Substitutions in a minibinder against CheD

The target is the chemoreceptor glutamine deamidase CheD from Oxalobacteraceae: MSIIIEHGLAPHHVGMGQLSVGTHGEQLQALLGSCIGIGFIWKNGPCCGLAHCLLPEAPGAGHALGARYVSQAVPSLLRLMGVRQADYADIDVVLAGGASMFGPAHVHGRLQVGRQNAEAAQKYLAQCGLHVSFCALGGRHGRQLLIDCARHSYAVTEVVAPPEWIPRKEGAYGYA

The starting binder has 63 residues: MKLKVDKNLTPDQKAVLKAFEKFAKRYEREIASPSVSPEVKRILRILLRDDAAVVKEYLKSNR

Predicted structure:
């Protein structure tokens, strides 16, 4: 049975290039095409986080907080949530997005941003030693990622397409 | 949707732009369709806007 995202209390929408930290009673949500969503669920912790990244690598050695770049967003999530290395075992990471929205005809050249974002996320999370609990990466369709901070749960669903091009369902639902 | 881009794109960059424009036309067709719910239309508009921004940024990469 597929999970339809619902909207009892309005989730906080995390827009492209943004990052938010949520506490009890809050839900964080992102709509993801070629961008990647990086969700941190801190089991038994005070908060969760969601970053919505546009591009894989920040230029130069900039260290400003932010989520525009995957390389920037991972350390930014850790810092803004107050996660210390001793807490890493309690962090579950959920990844979603990185789709090839333009289809297979866009196979030439370096403009596979969706794939590049997904690869960067895996790289930087592995470098930090963080556990990735769930991935819904790639494909050709947009996705919604919802994080429920009170329940330590997440939902990833594909955007439903019109009948003539309805994709295979690849949504998932889980608790951290 | 047609993106406003700098002149002097390479052939590969022009191909990417054309692929994006075809994708955008498909989304615009669905957004105009009476069989698509208002909620899905809103989501498609956000996805289209966001990927347009991604393409613009990527086409601005080092010349």
């Amino acid at each position: 049975m597929s999970i339809i995202i619902e909207h009892g209390l309005a989730p906080h929408h995390v827009g492209m290039g943004q990052l938010s930290v949520g506490t009890h009673g809050e839900q964080l949500q992102a709509l993801l095409g070629s961008c990647i969503g990086i969700g941190f669920i801190w089991k038994n912790g005070p908060c969760c986080g969601l970053a919505h990244c546009l591009l894989p690598e920040a230029p130069g050695a900039g260290h400003a907080l932010g989520a525009r770049y995957v390389s920037q967003a991972v350390p930014s999530l850790l810092r803004l949530m107050g996660v210390r290395q001793a807490d890493y075992a309690d962090i579950d990471v959920v990844l979603a997005g990185g789709a090839s929205m333009f289809g297979p005809a866009h196979v030439h050249g370096r403009l596979q941003v969706g794939r590049q974002n997904a690869e960067a996320a895996q790289k930087y999370l592995a470098q930090c030693g963080l556990h990735v609990s769930f991935c819904a990466l790639g494909g050709r369709h947009g996705r919604q990622l919802l994080i429920d901070c009170a329940r330590h749960s997440y939902a990833v669903t594909e955007v439903v397409a019109p009948p003539e091009w309805i994709p295979r369902k690849e949504g998932a639902y889980g608790y951290a | 949707m047609k993106l406003k881009v700098d002149k002097n794109l390479t052939p590969d960059q022009k191909a990417v732009l054309k692929a994006f424009e075809k994708f955008a036309k498909r989304y615009e067709r669905e957004i105009a369709s009476p069989s698509v719910s208002p909620e899905v239309k809103r989501i498609l508009r956000i996805l289209l806007r966001d990927d347009a921004a991604v393409v613009k940024e990527y086409l601005k990469s080092n010349r």

Two binder helices cover the site. Helix 1 sets V16, F20 and F23 against a patch formed by target M101, F102 and L111. Helix 2 lies across target M16, L31, L32 and V113, with hydrogen bonds from binder D51 to target S34 and a salt bridge from binder E57 to target R68.

All structures and effects on binding are computed, not measured. Each step modifies the best design so far, called the parent, which changes only when a variant improves on it.

Step 1 combines R26Y, at a position without lasting target contact, and V54Y, where valine touches target L54 and V113. The variant is predicted to bind far less tightly than the parent. No reliable pose emerges. Tyrosine may be too bulky for the valine's space, though the substitutions are not tested separately.

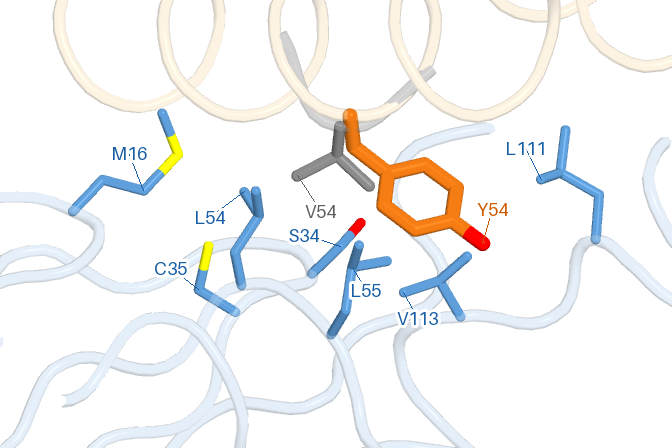
V54Y laid onto the parent's pose near target L54 and V113, with the old side chain gray, the new one orange and target residues blue. Only one of the repeated predictions is pictured each time, with dashes for its possible hydrogen bonds; a bond that most other predictions lack is treated as absent in the text.

Step 2 makes V16Y and I46D, whose original side chains touch target L111 and L31, respectively. Introducing them leaves predicted binding about intact. Y16 reaches target F102 and hydrogen-bonds to the L111 backbone, while D46 only grazes L31. A gain on one helix may offset a loss on the other.

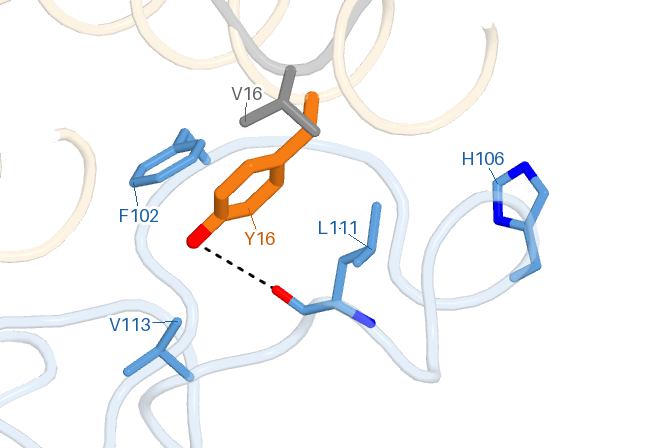
V16Y beside target F102 and L111.

Step 3 makes E57A, at the salt bridge to target R68, and Y58F, against target L111 and V113. Computed binding is down. A57 touches target L55, and F58 adds target L55 and Q116 to its contacts. The extra packing may not repay the lost charge pair or tyrosine hydroxyl.

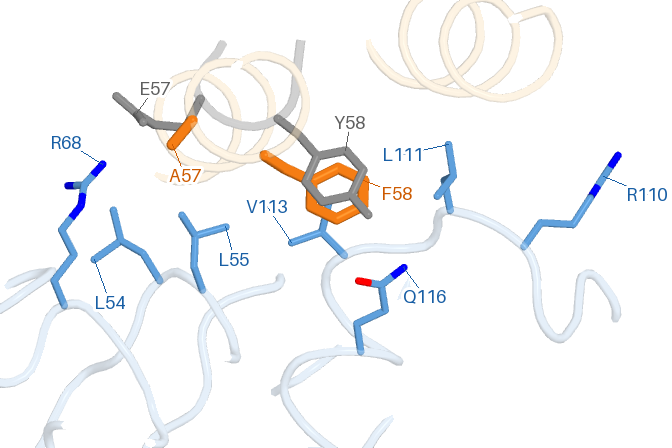
E57A and Y58F with target L55, R68, L111 and V113.

Step 4 pairs F20Y, at a ring resting on target F102, with V40S, which has no persistent partner on the target. With both applied, binding is predicted to be reduced. The placement is uncertain. A hydroxyl may suit the nonpolar patch poorly, or serine may weaken helix 2.

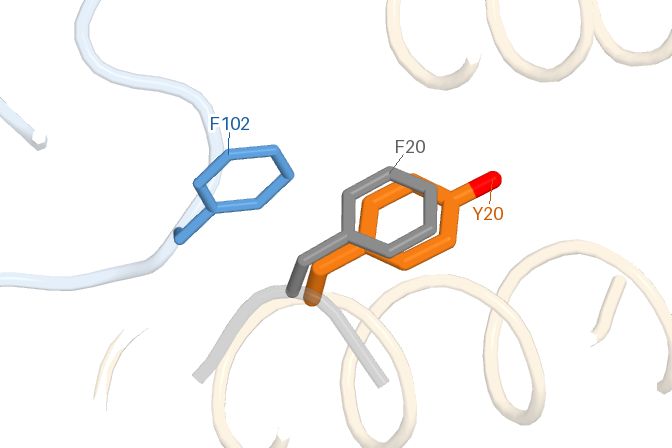
F20Y next to target F102.

Step 5 introduces D50E and A53P, both at positions touching target M16. The variant is expected to bind far less tightly. It has no dependable pose. Proline lacks the backbone NH a helix needs, making it the likelier cause, although D50E may contribute.

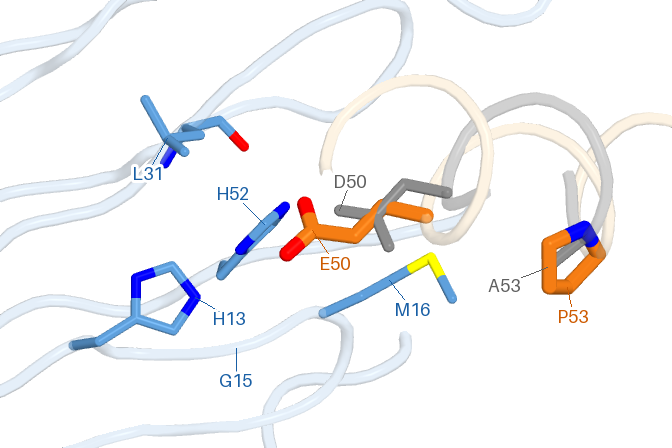
D50E and A53P laid onto the parent's pose near target M16 and H52.

Step 6 makes E30D, where glutamate meets target P162 and W165, and L47M, where leucine sits among target L31, L32, G142 and V159. Once they are introduced, the modelled interaction weakens. The pose is too uncertain to explain why these conservative changes cost binding.

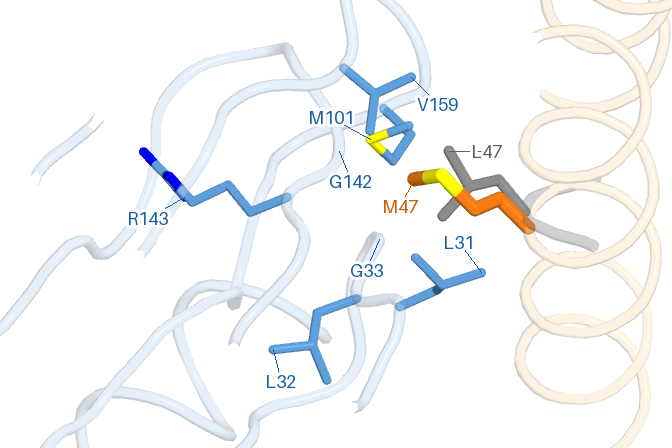
L47M among target L31, L32, G142 and V159.

Step 7 is E39D, at a helix 2 position with no stable target contact. The variant is predicted to bind about as tightly as the parent. Aspartate keeps the charge and also finds no partner, which probably explains the indifference.

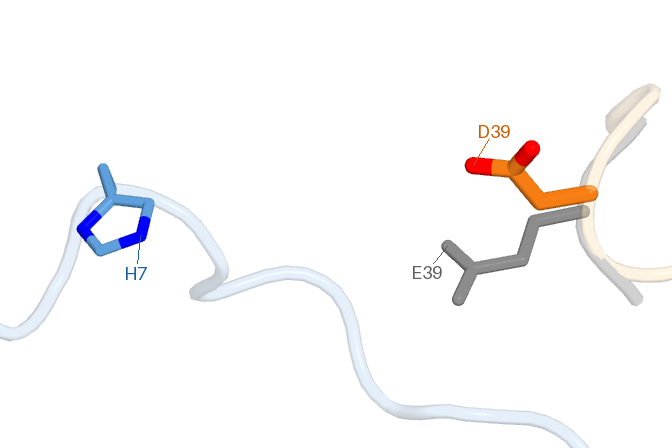
E39D with target H7.

Step 8 combines L47Q, in the nonpolar cluster around target L31, with D51F, where aspartate bonds to target S34 and touches M101. Introducing them leaves computed binding roughly unchanged. The binder adopts a different pose, however: Q47 hydrogen-bonds to the backbone of target L54, and F51 meets target M16, L31 and H52. This says little about tolerance for either residue in the original arrangement.

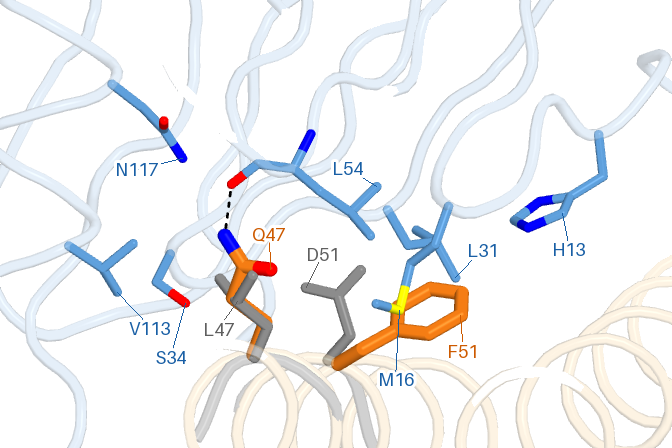
L47Q and D51F near target M16, L31 and L54, with the old binder laid onto the new pose.

Step 9 makes A19G and E30L in helix 1, where alanine grazes target F102 and glutamate lies against target P162 and W165. Predicted binding is up, and this variant becomes the parent. The pose shifts, bringing binder V36 onto target P162. G19 still grazes F102, and L30 only brushes target A161 and P162. Removing a charge beside this nonpolar loop may help, but neither substitution is isolated.

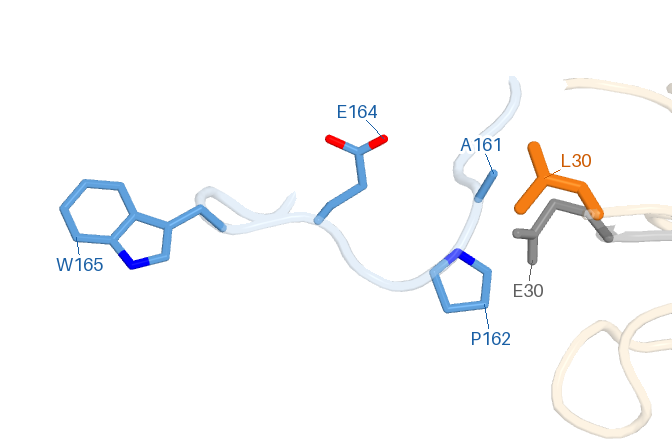
E30L near target A161, P162 and W165.

Step 10 makes F23V, at a ring touching target M101 and F102, and L47T, against target L31, L32 and G142. With these applied, modelled binding is greatly reduced. No trustworthy pose results. Both replacements are smaller and beta-branched, so they plausibly cost packing and helix stability.

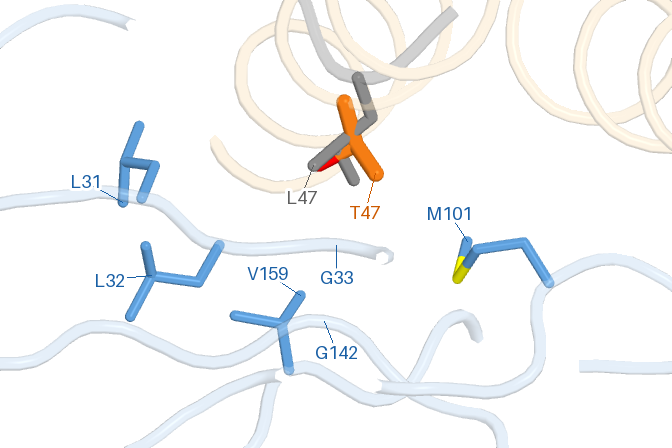
L47T facing target L31, L32 and G142.

Step 11 pairs F20K, opposite target F102, with I46L, opposite target L31. The variant is expected to bind much less tightly. Its placement is unresolved, but exchanging an aromatic ring for a charge seems more disruptive than exchanging two aliphatic isomers.

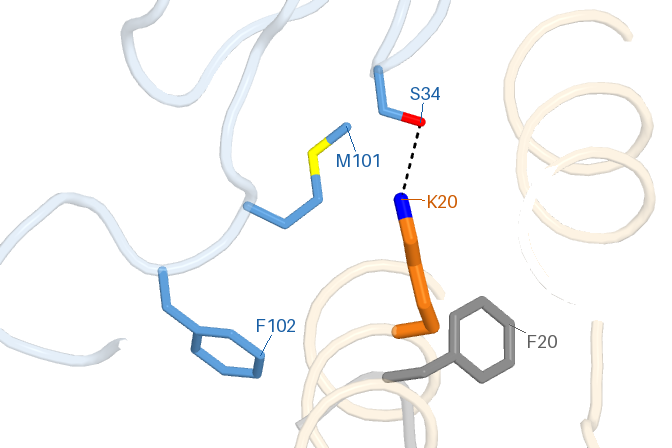
F20K beside target M101 and F102.

Step 12 makes L30A, at the edge of target A161 and P162, and L47F, against target L31, L32 and G142. Once they are introduced, the predicted interaction persists at about the same strength. F47 adds target G33, M101 and V159, while A30 takes over the P162 contact from binder V36. There is apparently room for a ring at position 47, without a net gain for this pair.

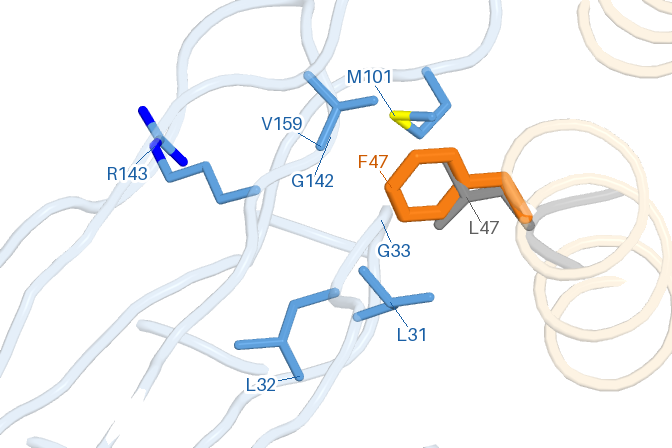
L47F among target L31, G33, M101 and V159.

Step 13 combines F20I, opposite target F102, with D51P, at the hydrogen bonds to target S34. Computed binding is sharply down. No reliable pose is found. Proline probably distorts helix 2 and cannot supply the carboxylate's bonds, and losing the F20 ring may add to the damage.

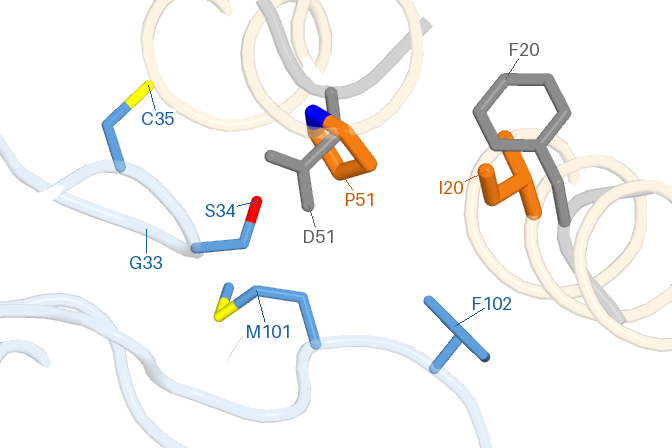
D51P and F20I near target S34, M101 and F102.

Step 14 is R42W, at a helix 2 arginine without lasting target contact. With it applied, predicted binding is maintained. W42 lies against target H13 and L31, and binder Y27 and L30 meet target W165. The added contacts bring no clear benefit, and the parent keeps R42.

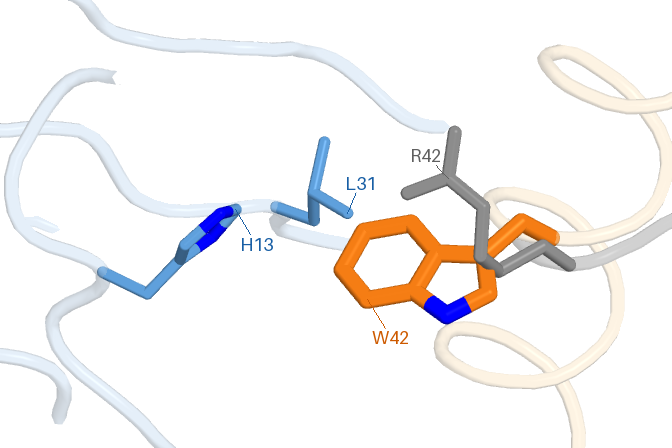
R42W beside target H13 and L31.

Step 15 is D51E, where aspartate bonds to target S34 and touches M101 and F102. The variant is expected to bind more tightly, and it becomes the parent. E51 keeps the hydrogen bonds to the S34 side chain and backbone, along with the M101 contact, while binder V36 leaves target P162. The longer side chain may reach the serine with better geometry, though the contacts alone do not explain the gain.

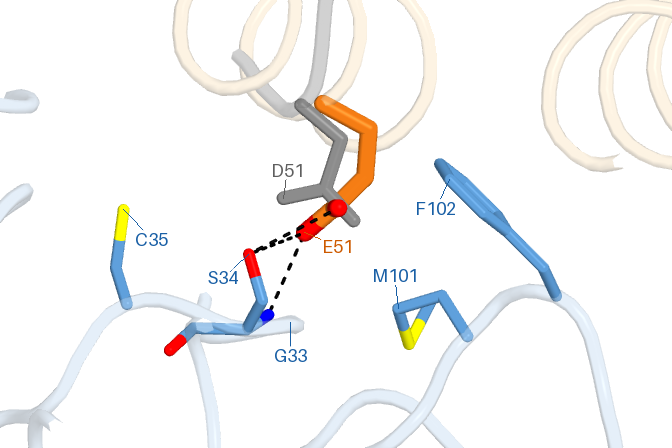
D51E with target S34 and M101.

Step 16 combines E39R and R42W, neither at a residue in regular contact with the target. Once they are introduced, the modelled interaction strengthens, and both are carried forward. W42 rests on target L31, and R39 grazes target Q144. The pose shifts so that binder A15 meets target G109, and binder V16 adds target F102 and R110. Since R42W alone is neutral on the earlier parent, the gain may come from the charge reversal or from a combination of changes.

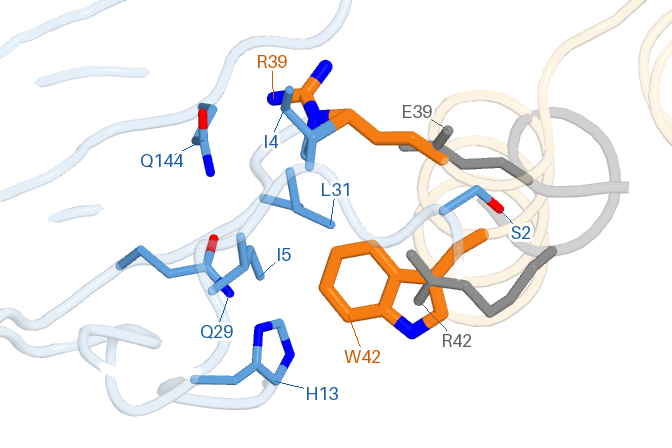
E39R and R42W near target Q29, L31 and Q144.

Step 17 is L59I, late in helix 2 and without a persistent target contact. The variant is predicted to bind less tightly than the parent. I59 also stays off the target, but the pose shifts and binder A15 loses target G109. Beta-branching may alter how the helices sit together.

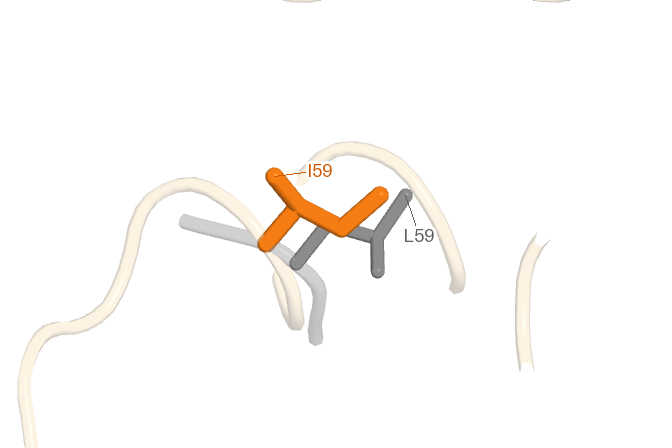
L59I, with no target residue close enough to draw.

Step 18 makes A15G, against target G109, and D50T, against target M16. Introducing them leaves predicted binding about intact. T50 keeps the M16 contact, suggesting that charge is dispensable there. G15 only skims target G109, but binder D12 and the V16 backbone now hydrogen-bond to that residue's backbone, perhaps compensating.

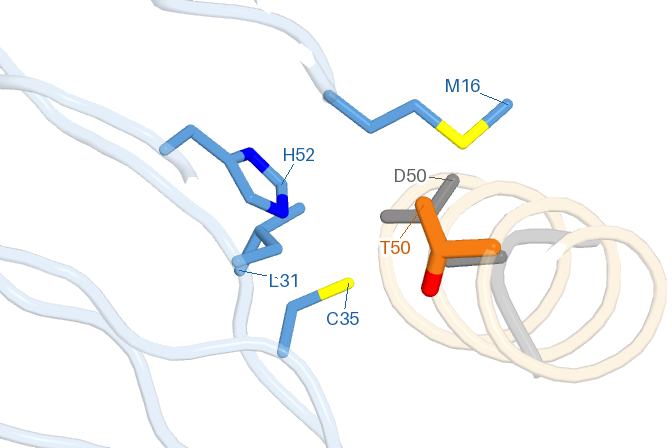
D50T near target M16 and H52.

The best design is the step 16 variant, which carries A19G, E30L, E39R, R42W and D51E and is predicted to bind far better than the start: MKLKVDKNLTPDQKAVLKGFEKFAKRYERLIASPSVSPRVKWILRILLRDEAAVVKEYLKSNR

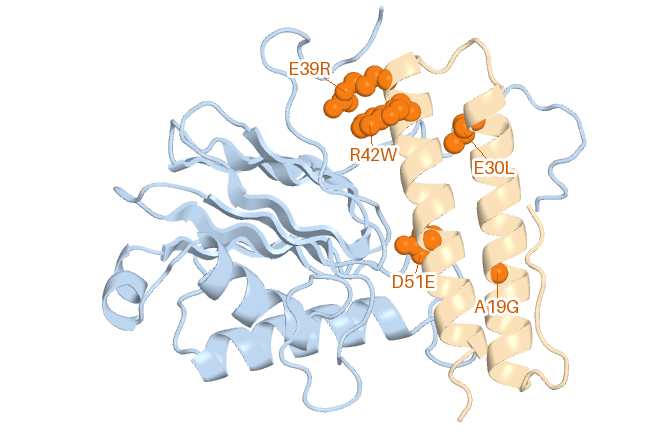
The final complex, with the target pale blue, the binder pale orange and side chains that differ from the start as orange spheres.

Against CheD, the predictions favor a broad nonpolar face with well-placed acids. On helix 1, that means F20 and F23 against the target's M101 and F102 patch, with a hydrophobic residue at 16 beside target L111. On helix 2, I43, I46 and leucine or phenylalanine at 47 cover the surface around target L31, and a compact V54 faces target V113. The clearest single preference is glutamate over aspartate at binder position 51, bonded to target S34. E57 also appears worth keeping opposite target R68.

Binder G19 with L30, and R39 with W42, are favored as pairs. The predictions disfavor isoleucine at 59, even though it lies outside the interface. On the less certain evidence of paired substitutions, they also argue against proline within helix 2, a bulky ring at 54 and replacing the phenylalanines at 20 and 23.